# Reading a minibinder's interface with CheW

The surface of CheW that this minibinder covers runs from a patch of aromatic and acidic side chains across to a proline-rich loop, and takes in part of the N-terminal stretch. The target is the CheW protein of Dethiosulfovibrio, or possibly one domain of it, and the 87-residue binder meets it with two helices.

Target sequence: MRRDVSAVLKSRAQVLASRRGTSSTETSYKLITFRLGRETYGVSSDWVGEVFPVKDIAELPGVPDFIVGVVNLRGRIISVNDLALILDVPSEVDLDRFVLVLSFDSMEMGLLVGSPVDVMTVPSDSMIPPIPSSSGAMDYISGISGDVIVLNGAKILFDKKLSVDGDL

Starting binder sequence: MSRREKLKRAYIERLMEQYERFVEQSVESIYSAEDKAIEKIEEMAGGDEEKRKKLEKEYEKVEDQQWENFEDAARLMFEYIQKKAAQ

Backbone model:
């Protein structure tokens, strides 16, 4: 059963989907991939501003357990969230960790992720549905492409459940 | 139109372009997953109509969640852009 999508959203999506330019290469998008536990996850590069190795995360008292702390990125204070905790995924202690910064305009959020961090191009028609789960992780999974569990970067960045009051 | 107004319009247009890409990618992904699910359900049912209907009903729950996630994010993105345009 399809949800009602505003005429503007449907019309705009149909226009963009009907455009022709080149072959299947224009029907692909880039994922930034990383590890959480034993699985490989990815998020569209459209949402990724920066990636850097973990250093100098300042812990914060009195915050939800998924907030690791903050980093100072060239004068910007960015919160860092433990993505493994958010998705309810076991953490691999042996992996080098990175901060993957999601951004849209001035909104920024850091995600603690595991190595390796890489770039992958996937066909737009490669998505298969995720396996049904009762966990809250379903709020953030778009589907699976190949071996990569694809996350919805916009849902993560704009979800008020993941912010400390007024971070957004 | 002043320089400031021209710069603000270009800024808003860039945000709208990212929103439009998100909408396009999301809709394409949901339809791709639907196409794949239909094929898999037919394969798993093996001609058993009762089993096919049960599998379709279970998939509808997954797809409803995917649409809801998209709609929530799209609404919040658009509201953000509208707020910036009004500033």
């Amino acid at each position: 059963m399809r949800r009602d999508v505003s005429a503007v959203l449907k019309s705009r999506a149909q226009v963009l989907a009907s455009r022709r330019g080149t072959s299947s290469t224009e029907t692909s998008y880039k994922l930034i991939t990383f590890r959480l536990g034993r699985e490989t996850y990815g998020v569209s590069s459209d949402w990724v501003g920066e990636v850097f190795p973990v250093k100098d995360i300042a812990e914060l008292p009195g915050v939800p357990d998924f907030i690791v702390g903050v980093v100072n990125l060239r004068g910007r204070i960015i919160s860092v969230n433990d993505l493994a905790l958010i998705l309810d995924v076991p953490s691999e202690v042996d992996l080098d960790r990175f901060v993957l910064v999601l951004s849209f305009d001035s909104m920024e959020m850091g995600l603690l992720v595991g190595s390796p961090v890489d770039v992958m191009t996937v066909p737009s028609d490669s998505m298969i549905p995720p396996i049904p789960s009762s966990s809250g992780a379903m709020d953030y999974i778009s589907g699976i492409s190949g071996d990569v569990i694809v996350l919805n970067g916009a849902k993560i960045l704009f979800d008020k459940k993941l912010s400390v009051d007024g971070d957004l | 139109m002043s320089r400031r107004e021209k710069l603000k319009r270009a800024y808003i247009e860039r945000l709208m372009e990212q929103y439009e890409r998100f909408v396009e990618q999301s809709v394409e992904s949901i339809y791709s997953a639907e196409d794949k699910a239909i094929e898999k359900i037919e394969e798993m049912a093996g001609g058993d109509e009762e089993k096919r209907k049960k599998l379709e009903k279970e998939y509808e729950k997954v797809e409803d969640q995917q649409w809801e996630n998209f709609e929530d994010a799209a609404r919040l993105m658009f509201e953000y852009i509208q707020k910036k345009a009004a500033q």

Every structure here is computed, and every verdict on binding comes from a prediction about the interface, not a measurement. Each round mutates the best design so far, the incumbent, and is compared with it. Mutations are always in the binder.

## The proline-rich loop and its neighbors

The first round makes Gln66→Asp in the second helix, and the mutant should bind the target far less avidly than the incumbent. Gln66 hydrogen-bonds to the backbone of the target's Ser142, whereas with aspartate the model finds no reliable placement for the binder. A shorter, charged side chain may be hard to accommodate where it has to give up water. The starting design stays.

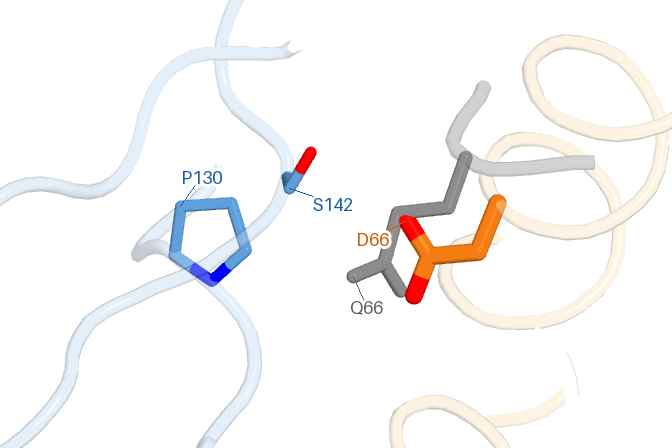
Gln66→Asp beside the target's Pro130 and Ser142, with the old side chain in gray, the new one in orange and target residues in blue. Here and below, any dashes link polar atoms that lie close in one sampled model; some don't hold up in repeat predictions, and the text doesn't count them.

In the Ala33→Val variant, predicted recognition of the target is intact. Ala33, in the first helix, makes a backbone-to-backbone hydrogen bond with the target's Met127 and rests against Ile128 and Pro129. Valine touches Met127 and Pro129 without that bond, and the binder's Arg21 loses its salt bridge to the target's Asp46. The branched side chain seems tolerable but brings no advantage, so alanine remains.

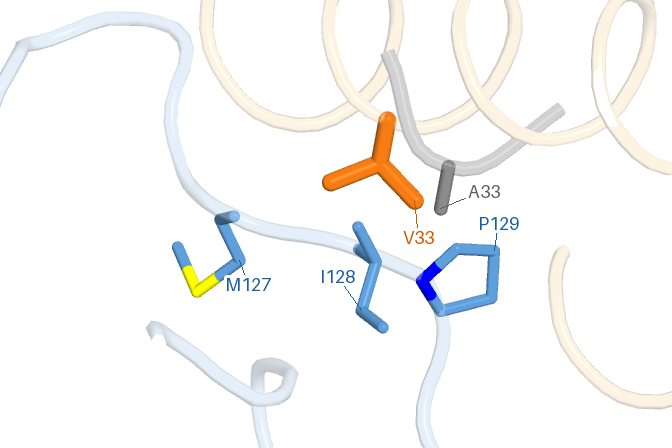
Ala33→Val against the target's Met127, Ile128 and Pro129.

What Ala33→Gly and Ile81→Ser do together is sharply reduce predicted binding. Ala33 sits on the target's loop, Ile81 in the second helix leans on the target's Phe104, and the double mutant has no dependable pose. Glycine can loosen a helix and serine removes hydrophobic surface, so either or both could be responsible. Neither is kept.

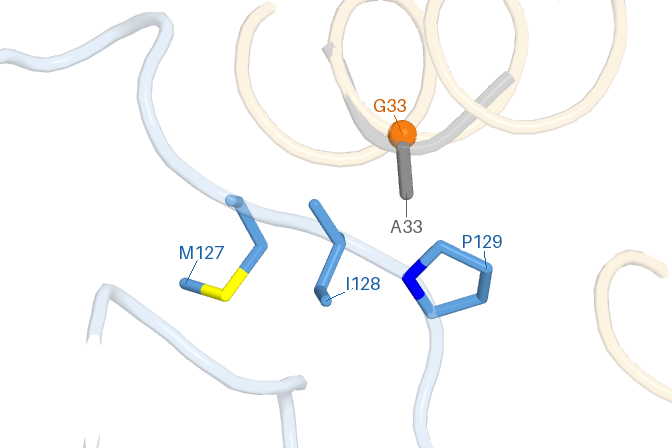
Ala33→Gly near the target's Met127, Ile128 and Pro129, with the variant laid onto the earlier design's pose.

## The first helix and the flanks of the interface

Next the binder is modified through Tyr11→Phe, and its predicted affinity falls steeply. Tyr11 both lies against the target's Asp105 and hydrogen-bonds to it. Phenylalanine keeps the ring contact but has no hydroxyl to donate, which probably leaves the carboxylate short of a partner. A new salt bridge from the binder's Lys84 to Asp105 does not appear to compensate, and tyrosine stays.

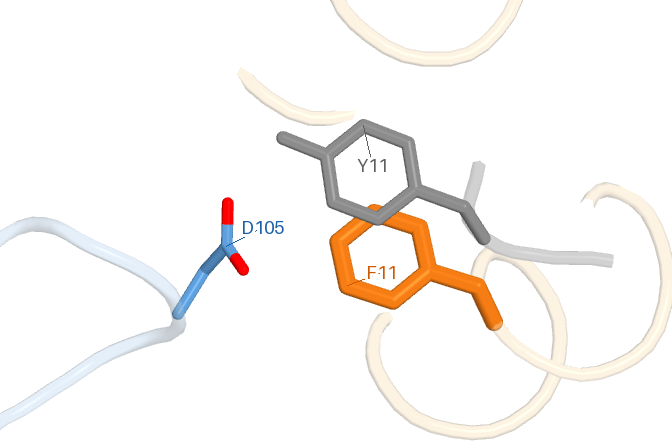
Tyr11→Phe next to the target's Asp105.

Following Glu20→Lys, the binder is expected to bind much less tightly. Glu20 lies against Leu16 in the target's N-terminal stretch, and the lysine variant cannot be placed with confidence. That stretch carries several arginines, so turning a negative charge positive may introduce repulsion. The mutation is dropped.

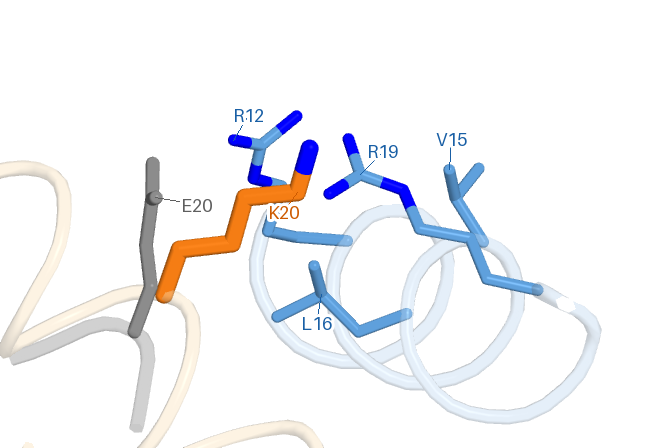
Glu20→Lys near the target's Arg12, Val15, Leu16 and Arg19, with the variant laid onto the earlier design's pose.

The Leu15→Met mutant should bind far less avidly than the incumbent. Yet methionine, a more flexible, unbranched side chain of similar size, touches the target's Phe104 and Asp105 just as leucine does. The contacts do not explain this result. The starting design is still the incumbent.

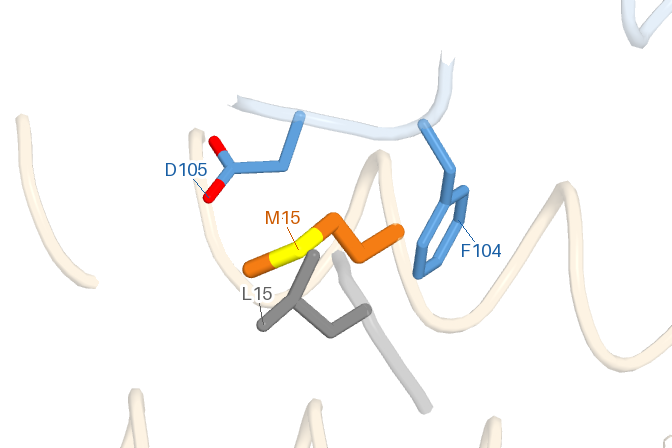
Leu15→Met beside the target's Phe104 and Asp105.

With Arg21→Gln and Asp72→Glu together, predicted recognition is much poorer. Arg21 in the first helix forms a salt bridge with the target's Asp46, and Asp72 in the second forms one with the target's Lys155. Neither replacement holds a steady contact, and the binder shifts. Glutamine removes a charge while glutamate moves one farther out, but their effects cannot be separated here. Both are discarded.

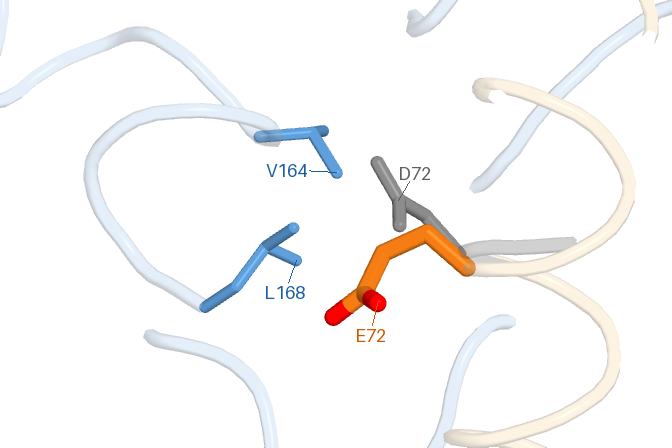
Asp72→Glu with the target's Val164 and Leu168, the old binder laid onto the new pose.

Glu24→Arg and Glu60→Ala, made together, cut predicted binding heavily. Glu24 rests on the target's Leu16, while Glu60 in the second helix only grazes the target's Met1, and the variant finds no convincing pose. As with Glu20, losing negative charge near the basic N-terminal stretch is a plausible cause, though neither mutation is tested alone. The incumbent is unchanged.

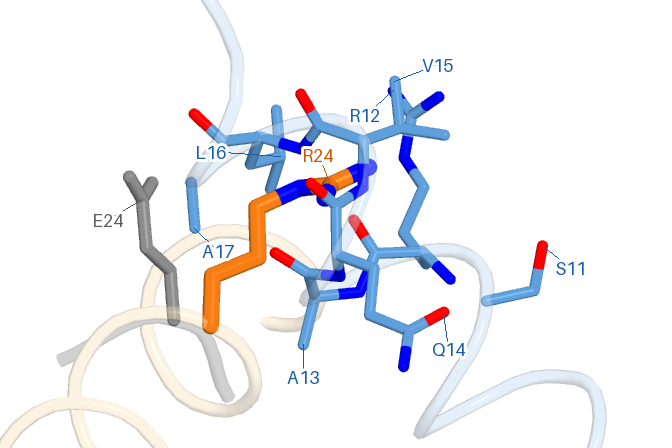
Glu24→Arg near the target's stretch from Ser11 to Ala17, with the variant laid onto the earlier design's pose.

## Around the target's Trp47

With Gln18→Lys in the first helix, predicted affinity rises. Gln18 hydrogen-bonds to the backbone of the target's Asp46 and touches Phe104, and lysine keeps only the Phe104 contact. Elsewhere, the binder's Glu71 and Asp72 settle against the target's Leu9 and Lys155, respectively. A long, positive side chain may suit an aromatic patch edged with aspartates, although no salt bridge from it appears. Lys18 is carried forward.

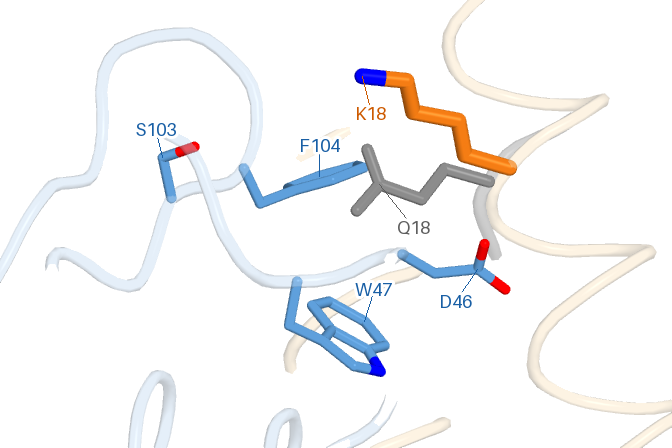
Gln18→Lys among the target's Asp46, Trp47, Ser103 and Phe104.

Following Phe22→Tyr, the binder is expected to bind more tightly. Phe22 sits against the target's Trp47 and Ala154. Tyrosine preserves that packing and adds a hydrogen bond to the target's Asn152, which is the likeliest source of the gain: the ring still covers the hydrophobic surface while its hydroxyl reaches a polar neighbor. Tyr22 joins Lys18 in the incumbent.

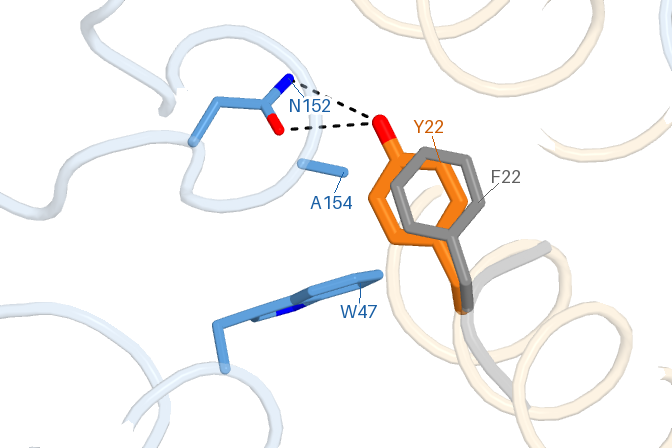
Phe22→Tyr beside the target's Trp47, Asn152 and Ala154.

The Val27→Leu mutant should bind about as well as the incumbent. Val27, farther along the first helix, merely brushes the target's Val5, and leucine makes no lasting contact. Extra hydrophobic bulk presumably has little to offer at such a peripheral position, and valine remains.

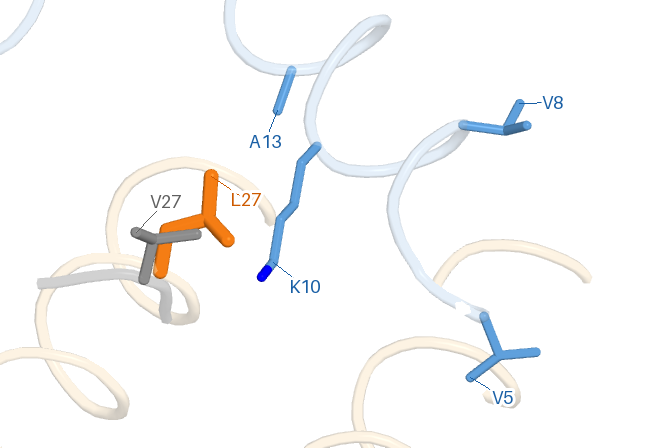
Val27→Leu near the target's Val5, Val8, Lys10 and Ala13.

In the Lys18→Gln variant, which restores the original residue, predicted recognition is essentially unchanged. Glutamine keeps lysine's contact with the target's Phe104 and recovers the hydrogen bond to the Asp46 backbone, while the binder's Tyr31 and Glu34 lose contacts at the target's N-terminus. Lysine's earlier advantage is not evident with Tyr22 present, so it may depend on context. Lys18 stays.

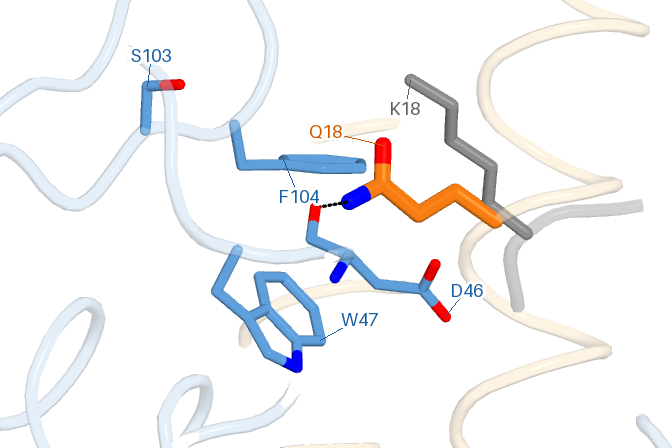
Lys18→Gln among the target's Asp46, Trp47, Ser103 and Phe104.

## The target's Asp139 and Met127

What Asn69→Thr does in the second helix is reduce predicted binding. Asn69 hydrogen-bonds to the backbone of the target's Met138 and Asp139, and lies against Asp139 and Lys155. Threonine retains only the Lys155 contact. Its short, branched side chain probably cannot reach the backbone groups that the asparagine amide engages, so Asn69 is retained.

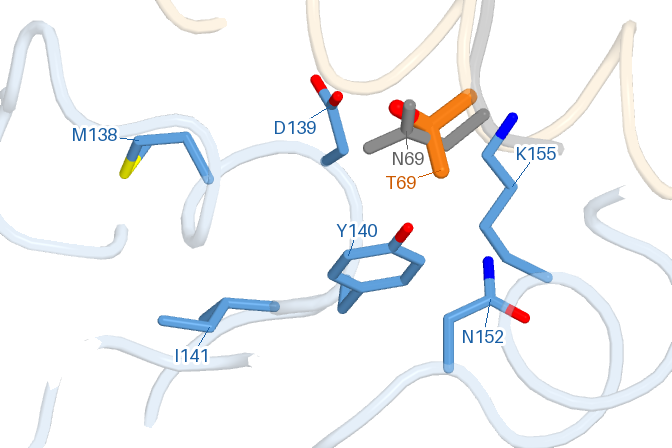
Asn69→Thr beside the target's Met138, Asp139, Asn152 and Lys155.

When the first helix is modified through Ser29→Ile, predicted affinity holds steady. Serine touches the target's Met127, and isoleucine extends that contact to the target's Tyr29 and Ser142. The binder's Glu24 also gains a salt bridge to the target's Arg20, but the binder's Gln66 loses the hydrogen bond it now makes to the target's Ile141 backbone. Gains and losses may cancel, and the mutation is not adopted.

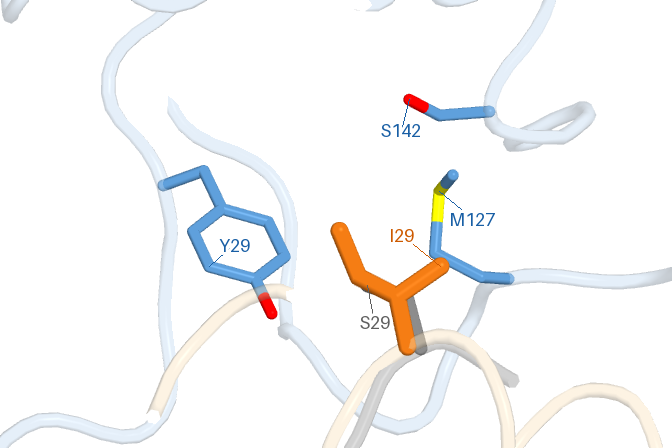
The binder's Ser29→Ile against the target's Tyr29, Met127 and Ser142.

## From the Phe104 patch across to the loop

Following Tyr11→Trp, the binder is expected to bind as tightly as the incumbent. Like tyrosine, tryptophan lies against the target's Asp105 and hydrogen-bonds to it, as its indole NH allows. Set beside the phenylalanine result, this suggests that the position needs a hydrogen-bond donor more than a particular ring. Tyr11 stays.

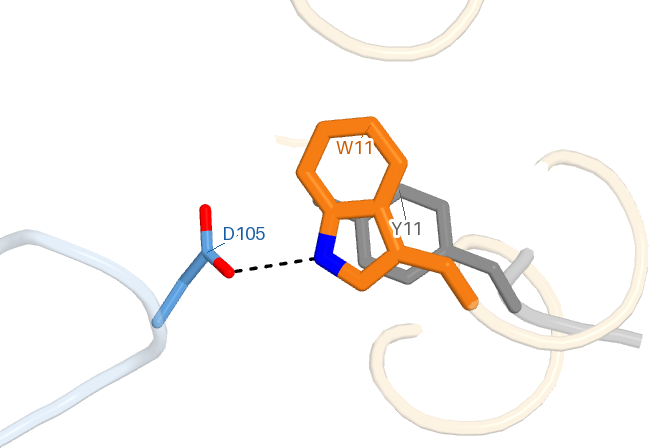
Tyr11→Trp next to the target's Asp105.

The double mutant with Leu15→Met and Ser29→Asp should bind more avidly than the incumbent. Position 15 still touches the target's Phe104 and Asp105, and position 29 still touches Met127, but the pose shifts. The binder's Gln25 gains a hydrogen bond to the target's Ser124 backbone, and its Tyr22 and Tyr80 pack against the target's Asn152 and Phe158, respectively, while some N-terminal contacts disappear.

The reseating may account for the gain, but neither mutation can claim it. Met15 alone fares badly in the starting design, which lacks Lys18 and Tyr22, and Asp29 is not tested alone. Both are carried forward.

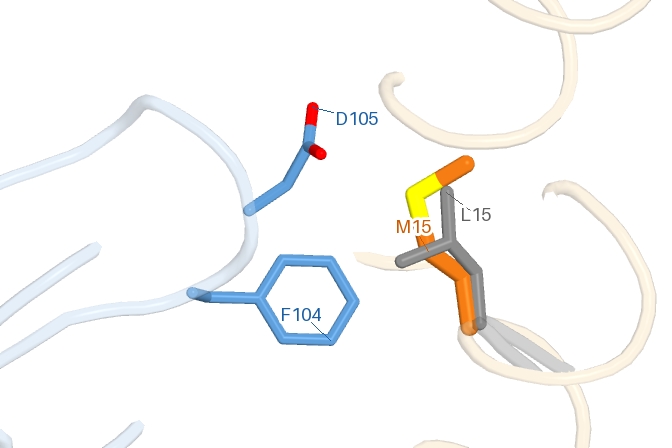
Leu15→Met beside the target's Phe104 and Asp105, with the old binder laid onto the new pose.

In the Leu76→Phe variant, predicted recognition is intact. Leu76, in the second helix, rests on the target's Phe158, and phenylalanine reaches Met107 as well. However, the binder's Tyr80 loses its own contact with Phe158, so the larger ring may just redistribute the packing. Leucine remains.

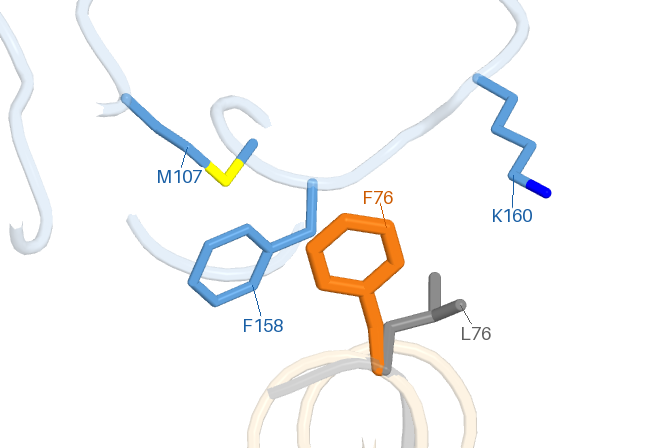
Leu76→Phe near the target's Met107, Phe158 and Lys160, with the old binder laid onto the new pose.

Gln66→Ile leaves predicted binding about where it is. Glutamine hydrogen-bonds to the target's Ile141 backbone and touches Ser142, whereas isoleucine packs against Pro130 and Ser142 in a shifted pose. Hydrophobic contact can apparently stand in for the hydrogen bond, which suggests that aspartate's trouble in the first round lies in its charge or short reach. Gln66 is kept.

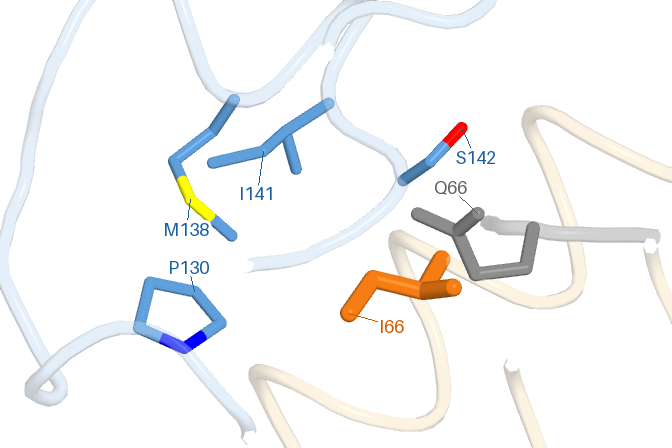
Gln66→Ile among the target's Pro130, Met138, Ile141 and Ser142.

## The whole interface

The best design carries Leu15→Met, Gln18→Lys, Phe22→Tyr and Ser29→Asp. It is predicted to bind far better than the starting design, and its interface is modelled with confidence.

Final binder sequence: MSRREKLKRAYIERMMEKYERYVEQSVEDIYSAEDKAIEKIEEMAGGDEEKRKKLEKEYEKVEDQQWENFEDAARLMFEYIQKKAAQ

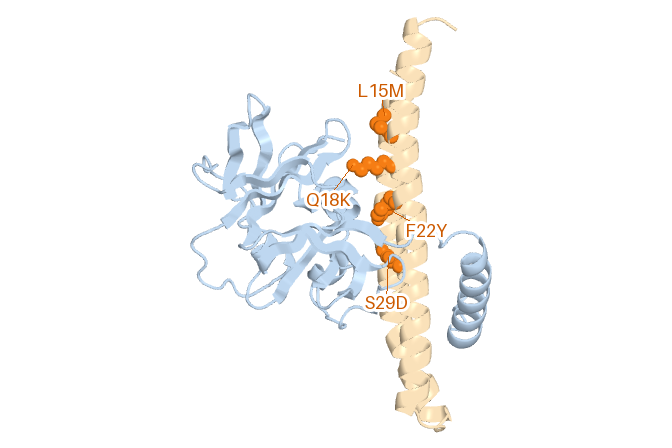
The final complex, with the target in pale blue, the binder in pale orange and side chains that differ from the start as orange spheres.

The predictions favor a binder that covers the target's Trp47, Phe104 and Phe158 with hydrophobic side chains and meets their polar neighbors with hydrogen bonds. Binder positions 15, 22, 76, 77, 80 and 81 supply that cover, though Met77 and Tyr80 are never varied. Position 22 does better with tyrosine, which reaches the target's Asn152, and position 11 wants a ring that can donate to Asp105. Lysine or glutamine serves at 18 alongside Tyr22, and in the final model Lys18 hydrogen-bonds to the backbone of the target's Asp46 and Ser103.

On the loop side, the predictions favor asparagine at binder position 69 for the target's Met138 and Asp139 backbone, and accept alanine or valine at 33 and glutamine or isoleucine at 66. Met15 and Asp29 are supported only as a pair. Extra bulk at 27, 29 or 76 brings no predicted gain.

The predictions argue against phenylalanine at 11, lysine at 20, aspartate at 66 and threonine at 69. They also counsel caution, on the evidence of paired mutations only, about trimming Ala33 and Ile81, disturbing the charges at 21 and 72, or removing the acids at 24 and 60 that face the target's N-terminal stretch.